Designing a minibinder for an RCK N-terminal domain-containing protein

The starting design is an 89-residue minibinder modelled against an RCK N-terminal domain-containing protein from Eubacteriales, possibly just one domain of it.

Target sequence: MPLVGIIAKKRDIQAIKKELAEYEVEIIHLNKESLKNMKNIIFKDLIILEDINLQETEYSYMEEIISKAEYLILNSDIDFRVLKYIKLKKPIKTITFGFNPKSTITISSVKEDKILVCLQRNIENGDKEIIETQEKEIEITKDSNKKIYNKLVVFILKELHNL

Starting binder: MYTAKEVKAAAVDYVFENLDKVLPDDIILDGLAIPVEEDGDTITVTIILVLPDADPKDRVELEFTYTGDDVLDVKYEGAGEVEEFEIEL

The predicted pose of the binder on its target:
């Protein structure tokens, strides 16, 4: 069961956990208050959904977490403060998502009841299977179209961990 | 005088604001590293972009060097090309 750390607001974590409730994945909310307790935890993935205000001490905790993670998963539409403050000496596998056309997963259209996403390179899932480039529709509701990034996180975790 | 953190922030901003220019056409980033070195008053930030389906040696590197004025010297290496230029801090 993969252990996934997510930097996000509480309400986004609650929404993501709800969509993944029936699946074998453990979601840990990472924020300013929790990071010190999580620095020794080995996460499979670290997801940065939004840029939150951290100080130098919290960034050092994130540095420890990132150094042990297999994947760094970044919202491409936010400021990359984490990359500016942490030491990233060795390459880490990186997945980006958002509206940027150079993202690993990019949003190509948004409609009232669905979004169209594009996986722009092959990725390898947890069972060593190749997920090939593809386009996929993700259903949304009128009330959830403002939470498109949460839908992308759920999509990424399902594909990456064969959920 | 700029600190290593400030030089790194400028380097990160440049690369990710210009990702369409620094990566070859149709290439999507597979991995990332950002080593920083300080030697006296010289600060060197290297942004390493690992390319998909590649030997670990197949990557794009941007080496940003600060020596104490208001510019960063940039050495780009990728896709068999080497370029040198400056950016303002």
């Amino acid at each position: 069961m993969p252990l996934v750390g997510i930097i996000a607001k509480k309400r986004d974590i609650q929404a993501i956990k709800k969509e993944l409730a029936e699946y074998e994945v453990e979601i840990i909310h990472l924020n300013k208050e929790s990071l010190k307790n999580m620095k020794n935890i080995i996460f499979k993935d670290l997801i940065i959904l939004e840029d939150i205000n951290l100080q130098e001490t919290e960034y050092s905790y994130m540095e420890e977490i990132i150094s042990k993670a297999e994947y760094l998963i970044l919202n491409s539409d936010i400021d990359f403060r984490v990359l500016k403050y942490i030491k990233l000496k060795k390459p880490i596998k990186t997945i980006t998502f958002g509206f940027n056309p150079k993202s690993t997963i990019t949003i190509s259209s948004v409609k009232e009841d669905k979004i169209l996403v594009c996986l722009q390179r092959n990725i390898e899932n947890g069972d060593k299977e190749i997920i090939e480039t593809q386009e996929k529709e993700i259903e949304i509701t009128k009330d959830s179209n403002k939470k498109i990034y949460n839908k992308l996180v759920v999509f990424i975790l399902k594909e990456l961990h064969n959920l | 005088m700029y600190t290593a953190k400030e030089v790194k922030a400028a380097a990160v901003d440049y690369v990710f604001e210009n990702l369409d220019k620094v990566l070859p056409d149709d290439i999507i980033l597979d991995g990332l590293a950002i080593p920083v070195e300080e030697d006296g008053d010289t600060i060197t930030v290297t942004i390493i972009l690992v390319l998909p389906d590649a030997d670990p040696k197949d990557r794009v590197e941007l080496e940003f060097t600060y020596t104490g004025d208001d510019v960063l010297d940039v050495k780009y290496e990728g896709a068999g090309e080497v370029e040198e230029f400056e950016i303002e801090l």

The binder's first helix lies against target Phe80, Leu83 and Lys84. The loop that follows meets target Lys102 and Arg121, and the first strand forms backbone hydrogen bonds with target Leu88, Ile92 and Thr94.

All structures and binding effects here are computed, and none is measured. Each candidate makes replacements in the template, the best binder so far, and is compared with it.

1. Does Lys8→Leu/Leu19→Val give better affinity than the template has? Result: No, predicted affinity is far poorer, and no reliable pose emerges. In the template's helix, Lys8 rests against target Lys84 and hydrogen-bonds to the backbone of target Ile86, while Leu19 touches target Lys102. Leucine's side chain cannot donate that bond, and valine has less reach. Either loss could be responsible.

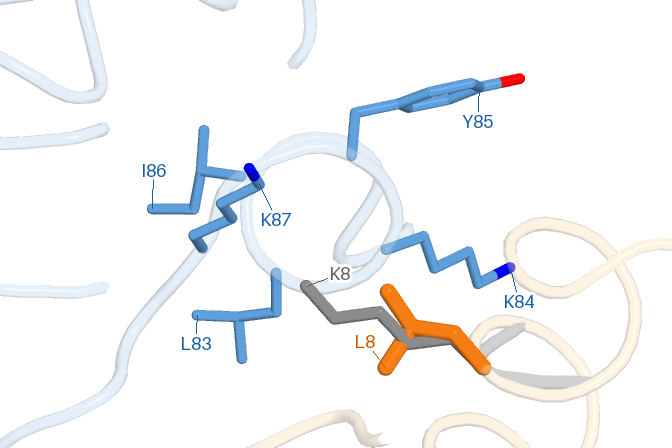
Lys8→Leu laid onto the earlier pose near target Lys84 and Ile86, with the old side chain gray, the new one orange and target residues blue. In every panel, a dashed line is a polar contact in that particular model; a bond that most other predictions lack is treated as absent in the text.

2. How does Leu29→Asn/Ala33→Leu change binding? Result: It sharply erodes predicted binding, leaving the placement uncertain. Binder Leu29, in the loop, lies against target Thr94, and Ala33, in the strand, sits against target Lys90 and Pro91. Asparagine may weaken a nonpolar contact and leucine may crowd a close one, but these effects cannot be separated.

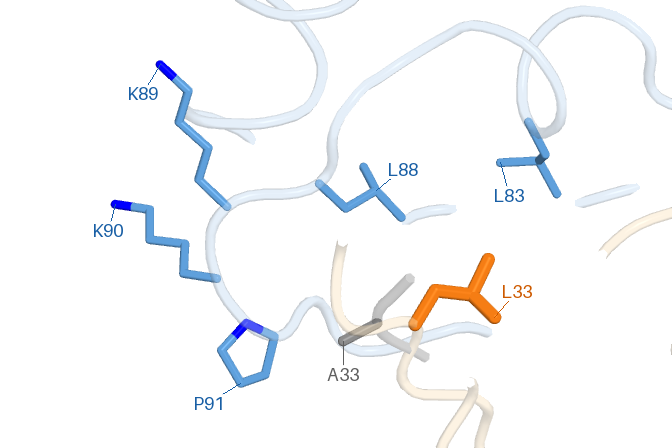
Ala33→Leu beside target Lys90 and Pro91.

3. Would Val12→Met make a stronger or weaker binder? Result: Much weaker, by prediction, with no dependable pose. Binder Val12 nestles against Leu83 and Lys84 in a target helix. Methionine is also hydrophobic, so the likely trouble is shape: a longer side chain may not fit where the helices meet.

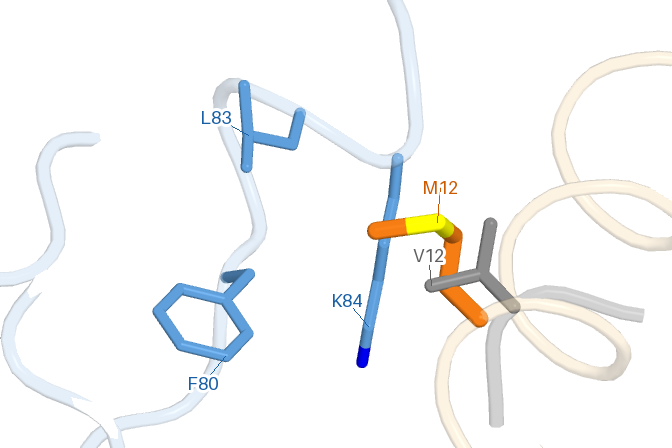
Val12→Met near target Phe80, Leu83 and Lys84.

4. What happens to binding with Ala9→Leu/Pro24→Glu? Result: It is expected to get far weaker, and the complex is poorly defined. In the template, helix residue Ala9 touches target Lys84, and the backbone of loop residue Pro24 hydrogen-bonds to target Lys102. Added bulk in the helix or lost rigidity in the loop could explain the drop.

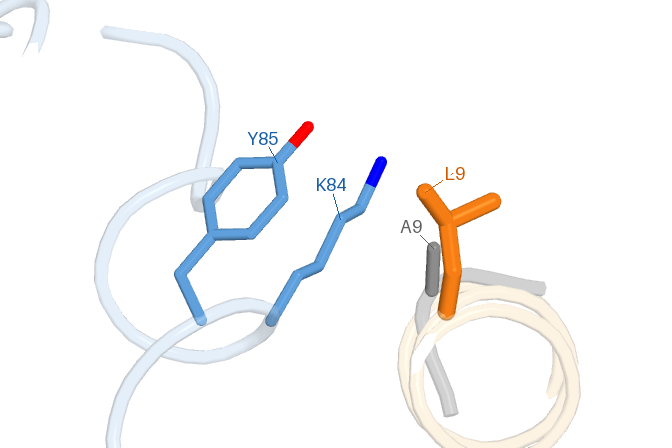
Ala9→Leu next to target Lys84 and Tyr85.

5. Does Ala9→Gln/Leu32→Glu improve on the template's affinity? Result: No, computed affinity is much poorer, without a trustworthy pose. Binder Leu32 fits against target Leu83 and Leu88 while its backbone pairs with target Ile92. Placing a charge among those leucines is probably costly. However, binder Ala9 also grows beside target Lys84, so the glutamate cannot take all the blame.

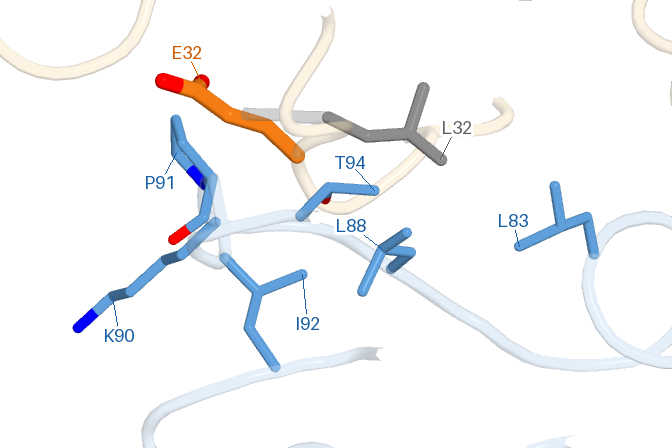
Leu32→Glu laid onto the earlier pose among target Leu83, Leu88 and Ile92.

6. What does Asp30→Trp do to binding? Result: It erodes predicted binding. Binder Asp30 forms a salt bridge with target Arg121 and pairs its backbone with target Thr94. With tryptophan the binder adopts another pose, in which the new residue only grazes target Asn40. The negative charge, in a compact side chain, probably helps hold the strand in place.

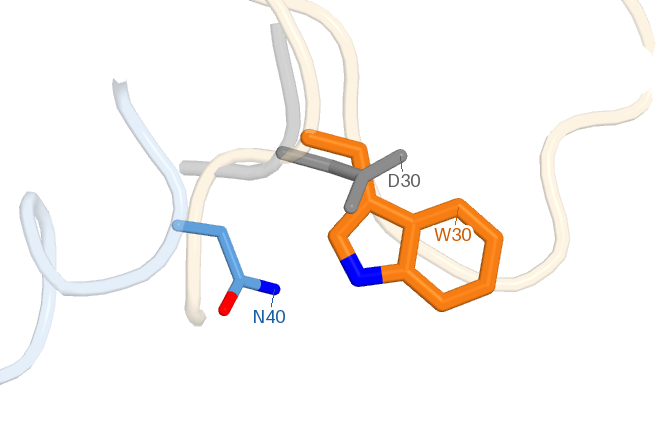
Asp30→Trp near target Asn40, with the old binder laid onto the new pose.

7. If Val50→Lys is made, is the binder stronger or weaker? Result: Weaker, as modelled. Val50, in the binder's second strand, makes a nonpolar contact with target Pro91. The lysine finds no lasting partner, and the binder sits differently. A positive charge may be unwelcome near a target stretch already rich in lysines.

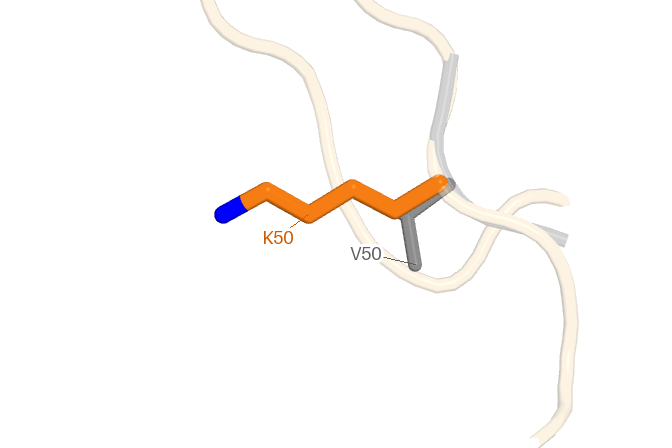
Val50→Lys with the old binder laid onto the new pose and no target residue close enough to draw.

8. What happens if we go with Leu32→Met/Ala33→Arg? Result: Predicted binding gets weaker. The template's contacts here, with target Leu83, Leu88, Lys90, Pro91 and Ile92, give way to a different pose. Binder Met32 now pairs backbones with target Met1 and touches target Leu3, while binder Arg33 makes no consistent contact. Either longer side chain might have dislodged the strand.

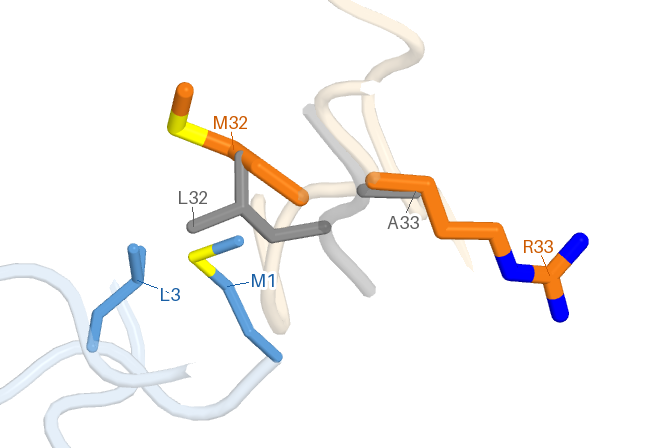
Leu32→Met/Ala33→Arg near target Met1 and Leu3, with the old binder laid onto the new pose.

9. Does Asp30→Pro give better affinity than the template has? Result: No, far poorer affinity is predicted, and the pose is uncertain. Like tryptophan, proline gives up the salt bridge to target Arg121. It also lacks a backbone NH and fits strands poorly, which plausibly disrupts pairing with target Thr94 as well.

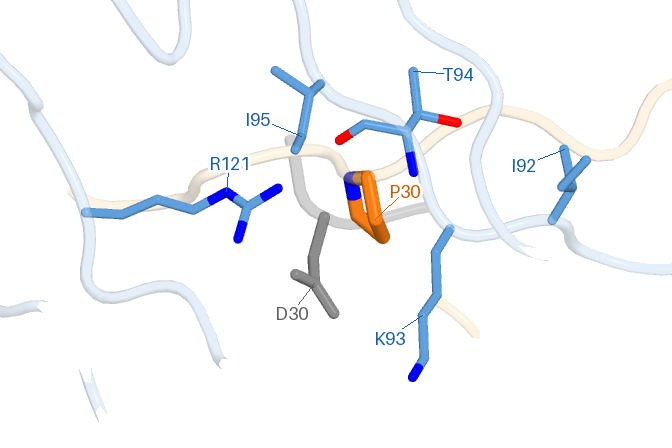
Asp30→Pro laid onto the earlier pose beside target Thr94 and Arg121.

10. How does Ile28→Gly change binding? Result: It erodes modelled binding. Ile28 in the binder's loop fills a space among target Lys102, Thr104, Gln120 and Arg121, whereas glycine merely brushes the lysine and arginine. The backbone hydrogen bond to target Lys102 from binder Ile27 disappears, and one from binder Leu23 appears. Even these polar surroundings seem to reward hydrophobic bulk, since lysine and arginine have long carbon stems.

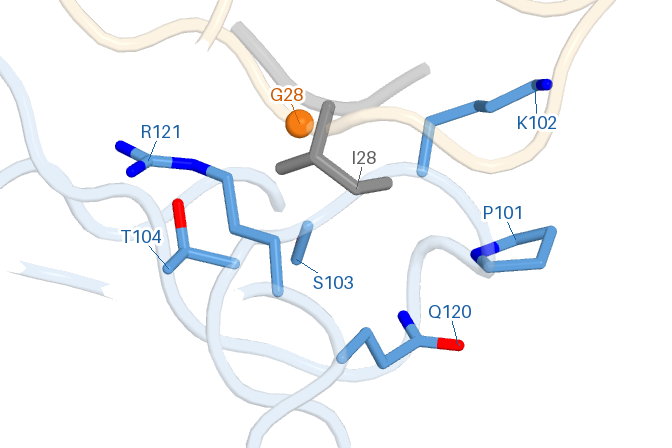
Ile28→Gly among target Lys102, Thr104, Gln120 and Arg121.

11. Would Ile27→Tyr/Pro35→Gln leave the binder stronger or weaker? Result: Stronger, by prediction, and this candidate becomes the template. Binder Tyr27 keeps the backbone hydrogen bond to target Lys102. Where binder Pro35 hardly reaches target Leu88, Gln35 lies against target Lys89 and hydrogen-bonds to its backbone. Binder Lys8 also gains contact with target Tyr85 and Ile86, and binder Ile34 with target Leu83, while binder Leu19 and Ala33 lose target Lys102 and Lys90, respectively. The new hydrogen bond may help, but neither replacement is tested alone.

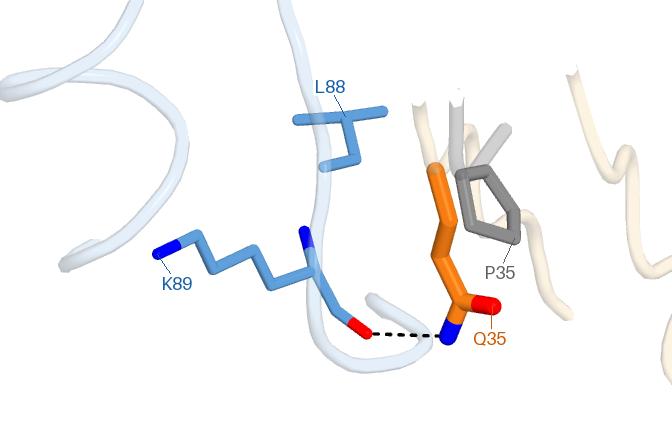
Pro35→Gln beside target Leu88 and Lys89.

12. What happens to binding with Ala33→Ser? Result: It is computed to get much weaker, with no convincing pose. Binder Ala33 rests on target Pro91, and serine adds only a hydroxyl. The contacts do not fully explain so large an effect. Together with the leucine and arginine candidates, it suggests a spot suited to something both small and nonpolar.

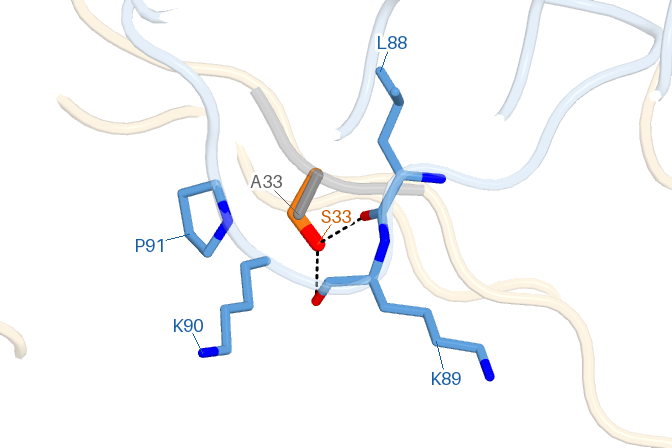
Ala33→Ser near target Lys90 and Pro91.

13. Does Phe16→Leu improve affinity over the template? Result: No, expected affinity is far poorer. Phe16 on the binder's helix spans target Phe80 and Leu83, but leucine reaches only Phe80. Binder Lys8 also loses its packing against target Lys84, and binder Leu29 against target Thr94. The broad aromatic ring appears to help seat the wider interface.

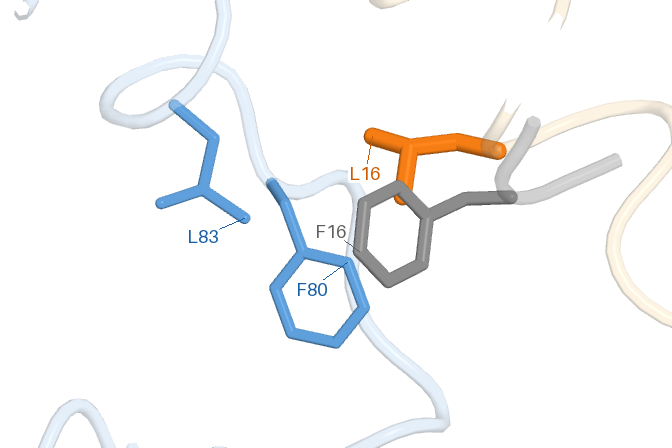
Phe16→Leu facing target Phe80 and Leu83.

14. What does Leu29→Met do to binding? Result: It boosts predicted binding, and the replacement joins the template. Like leucine, binder Met29 touches target Thr94 and makes a backbone hydrogen bond to target Arg121. Binder Leu19 regains contact with target Lys102. The local contacts reveal no clear cause, though a flexible side chain that stays nonpolar, unlike the earlier asparagine, may let the loop settle better.

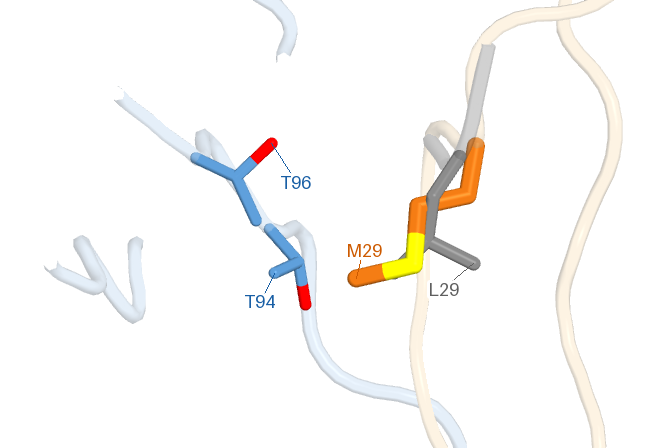
Leu29→Met beside target Thr94 and Thr96.

15. If Lys8→Gln is made, is the binder stronger or weaker? Result: Stronger, as computed, and this becomes the template. Binder Lys8 lies along target Lys84, Tyr85 and Ile86, hydrogen-bonding to the backbones of the latter two. Gln8 still rests on target Lys84 and bonds to the backbones of target Leu83, Lys84 and Ile86. Its amide can both donate and accept hydrogen bonds, which the earlier leucine cannot, and losing the charge may ease repulsion from target lysines.

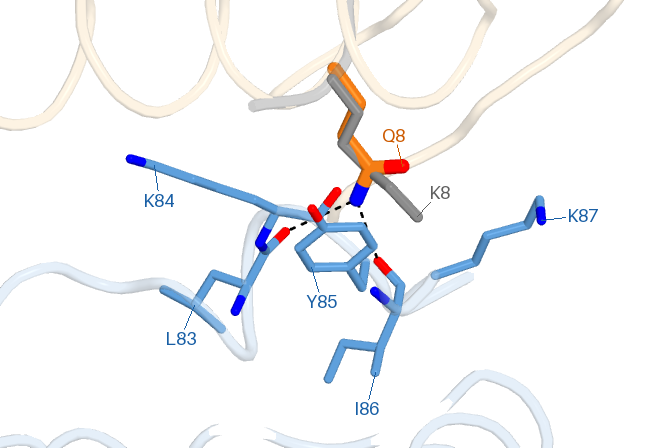
Lys8→Gln beside target Leu83, Lys84, Tyr85 and Ile86.

16. What happens if we go with Pro24→Tyr? Result: Predicted binding is roughly unchanged, so the template stays. In this template, binder Pro24 only skims target Lys102, and tyrosine makes no persistent contact. This loop position probably contributes little at this point.

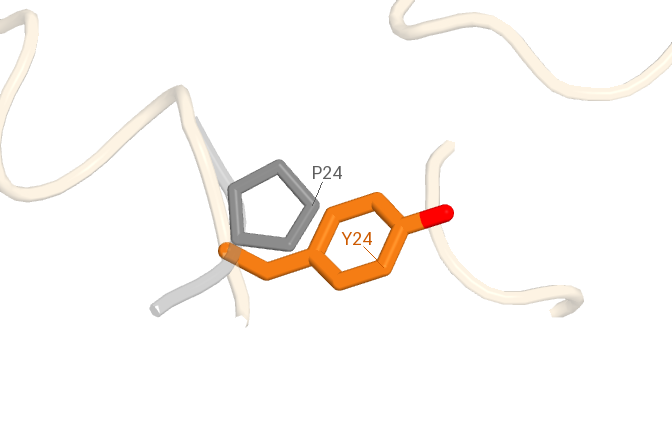
Pro24→Tyr, with no target residue close enough to draw.

The best design overall is candidate 15, carrying Lys8→Gln/Ile27→Tyr/Leu29→Met/Pro35→Gln. It is predicted to bind far better than the starting design, and its interface is modelled with confidence.

Final binder: MYTAKEVQAAAVDYVFENLDKVLPDDYIMDGLAIQVEEDGDTITVTIILVLPDADPKDRVELEFTYTGDDVLDVKYEGAGEVEEFEIEL

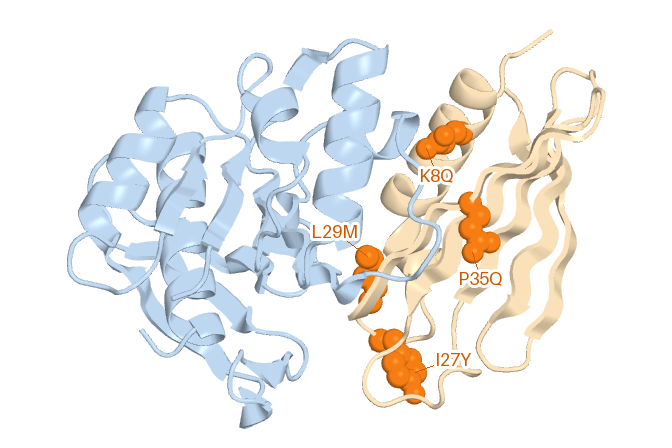
The whole final complex, with the target pale blue, the binder pale orange and side chains that differ from the start as orange spheres.

On the binder's helix, the predictions favor aromatic Phe16 over target Phe80 and Leu83, compact Val12 against target Leu83 and Lys84, and neutral Gln8 bonding to the target backbone. In the binder's loop, they favor bulky Ile28 between target Lys102 and Arg121, and flexible, nonpolar Met29 on target Thr94.

Along the binder's strands, they favor preserving the backbone pairing, with acidic Asp30 at target Arg121 and small, nonpolar Ala33 and Val50 at target Pro91. Binder Ala9, Leu32, Tyr27 and Gln35 are worth keeping, though the evidence comes only from paired replacements.

The predictions argue against shrinking binder Phe16 or Ile28, lengthening Val12, removing the charge of Asp30, or putting polar or charged side chains against target Pro91.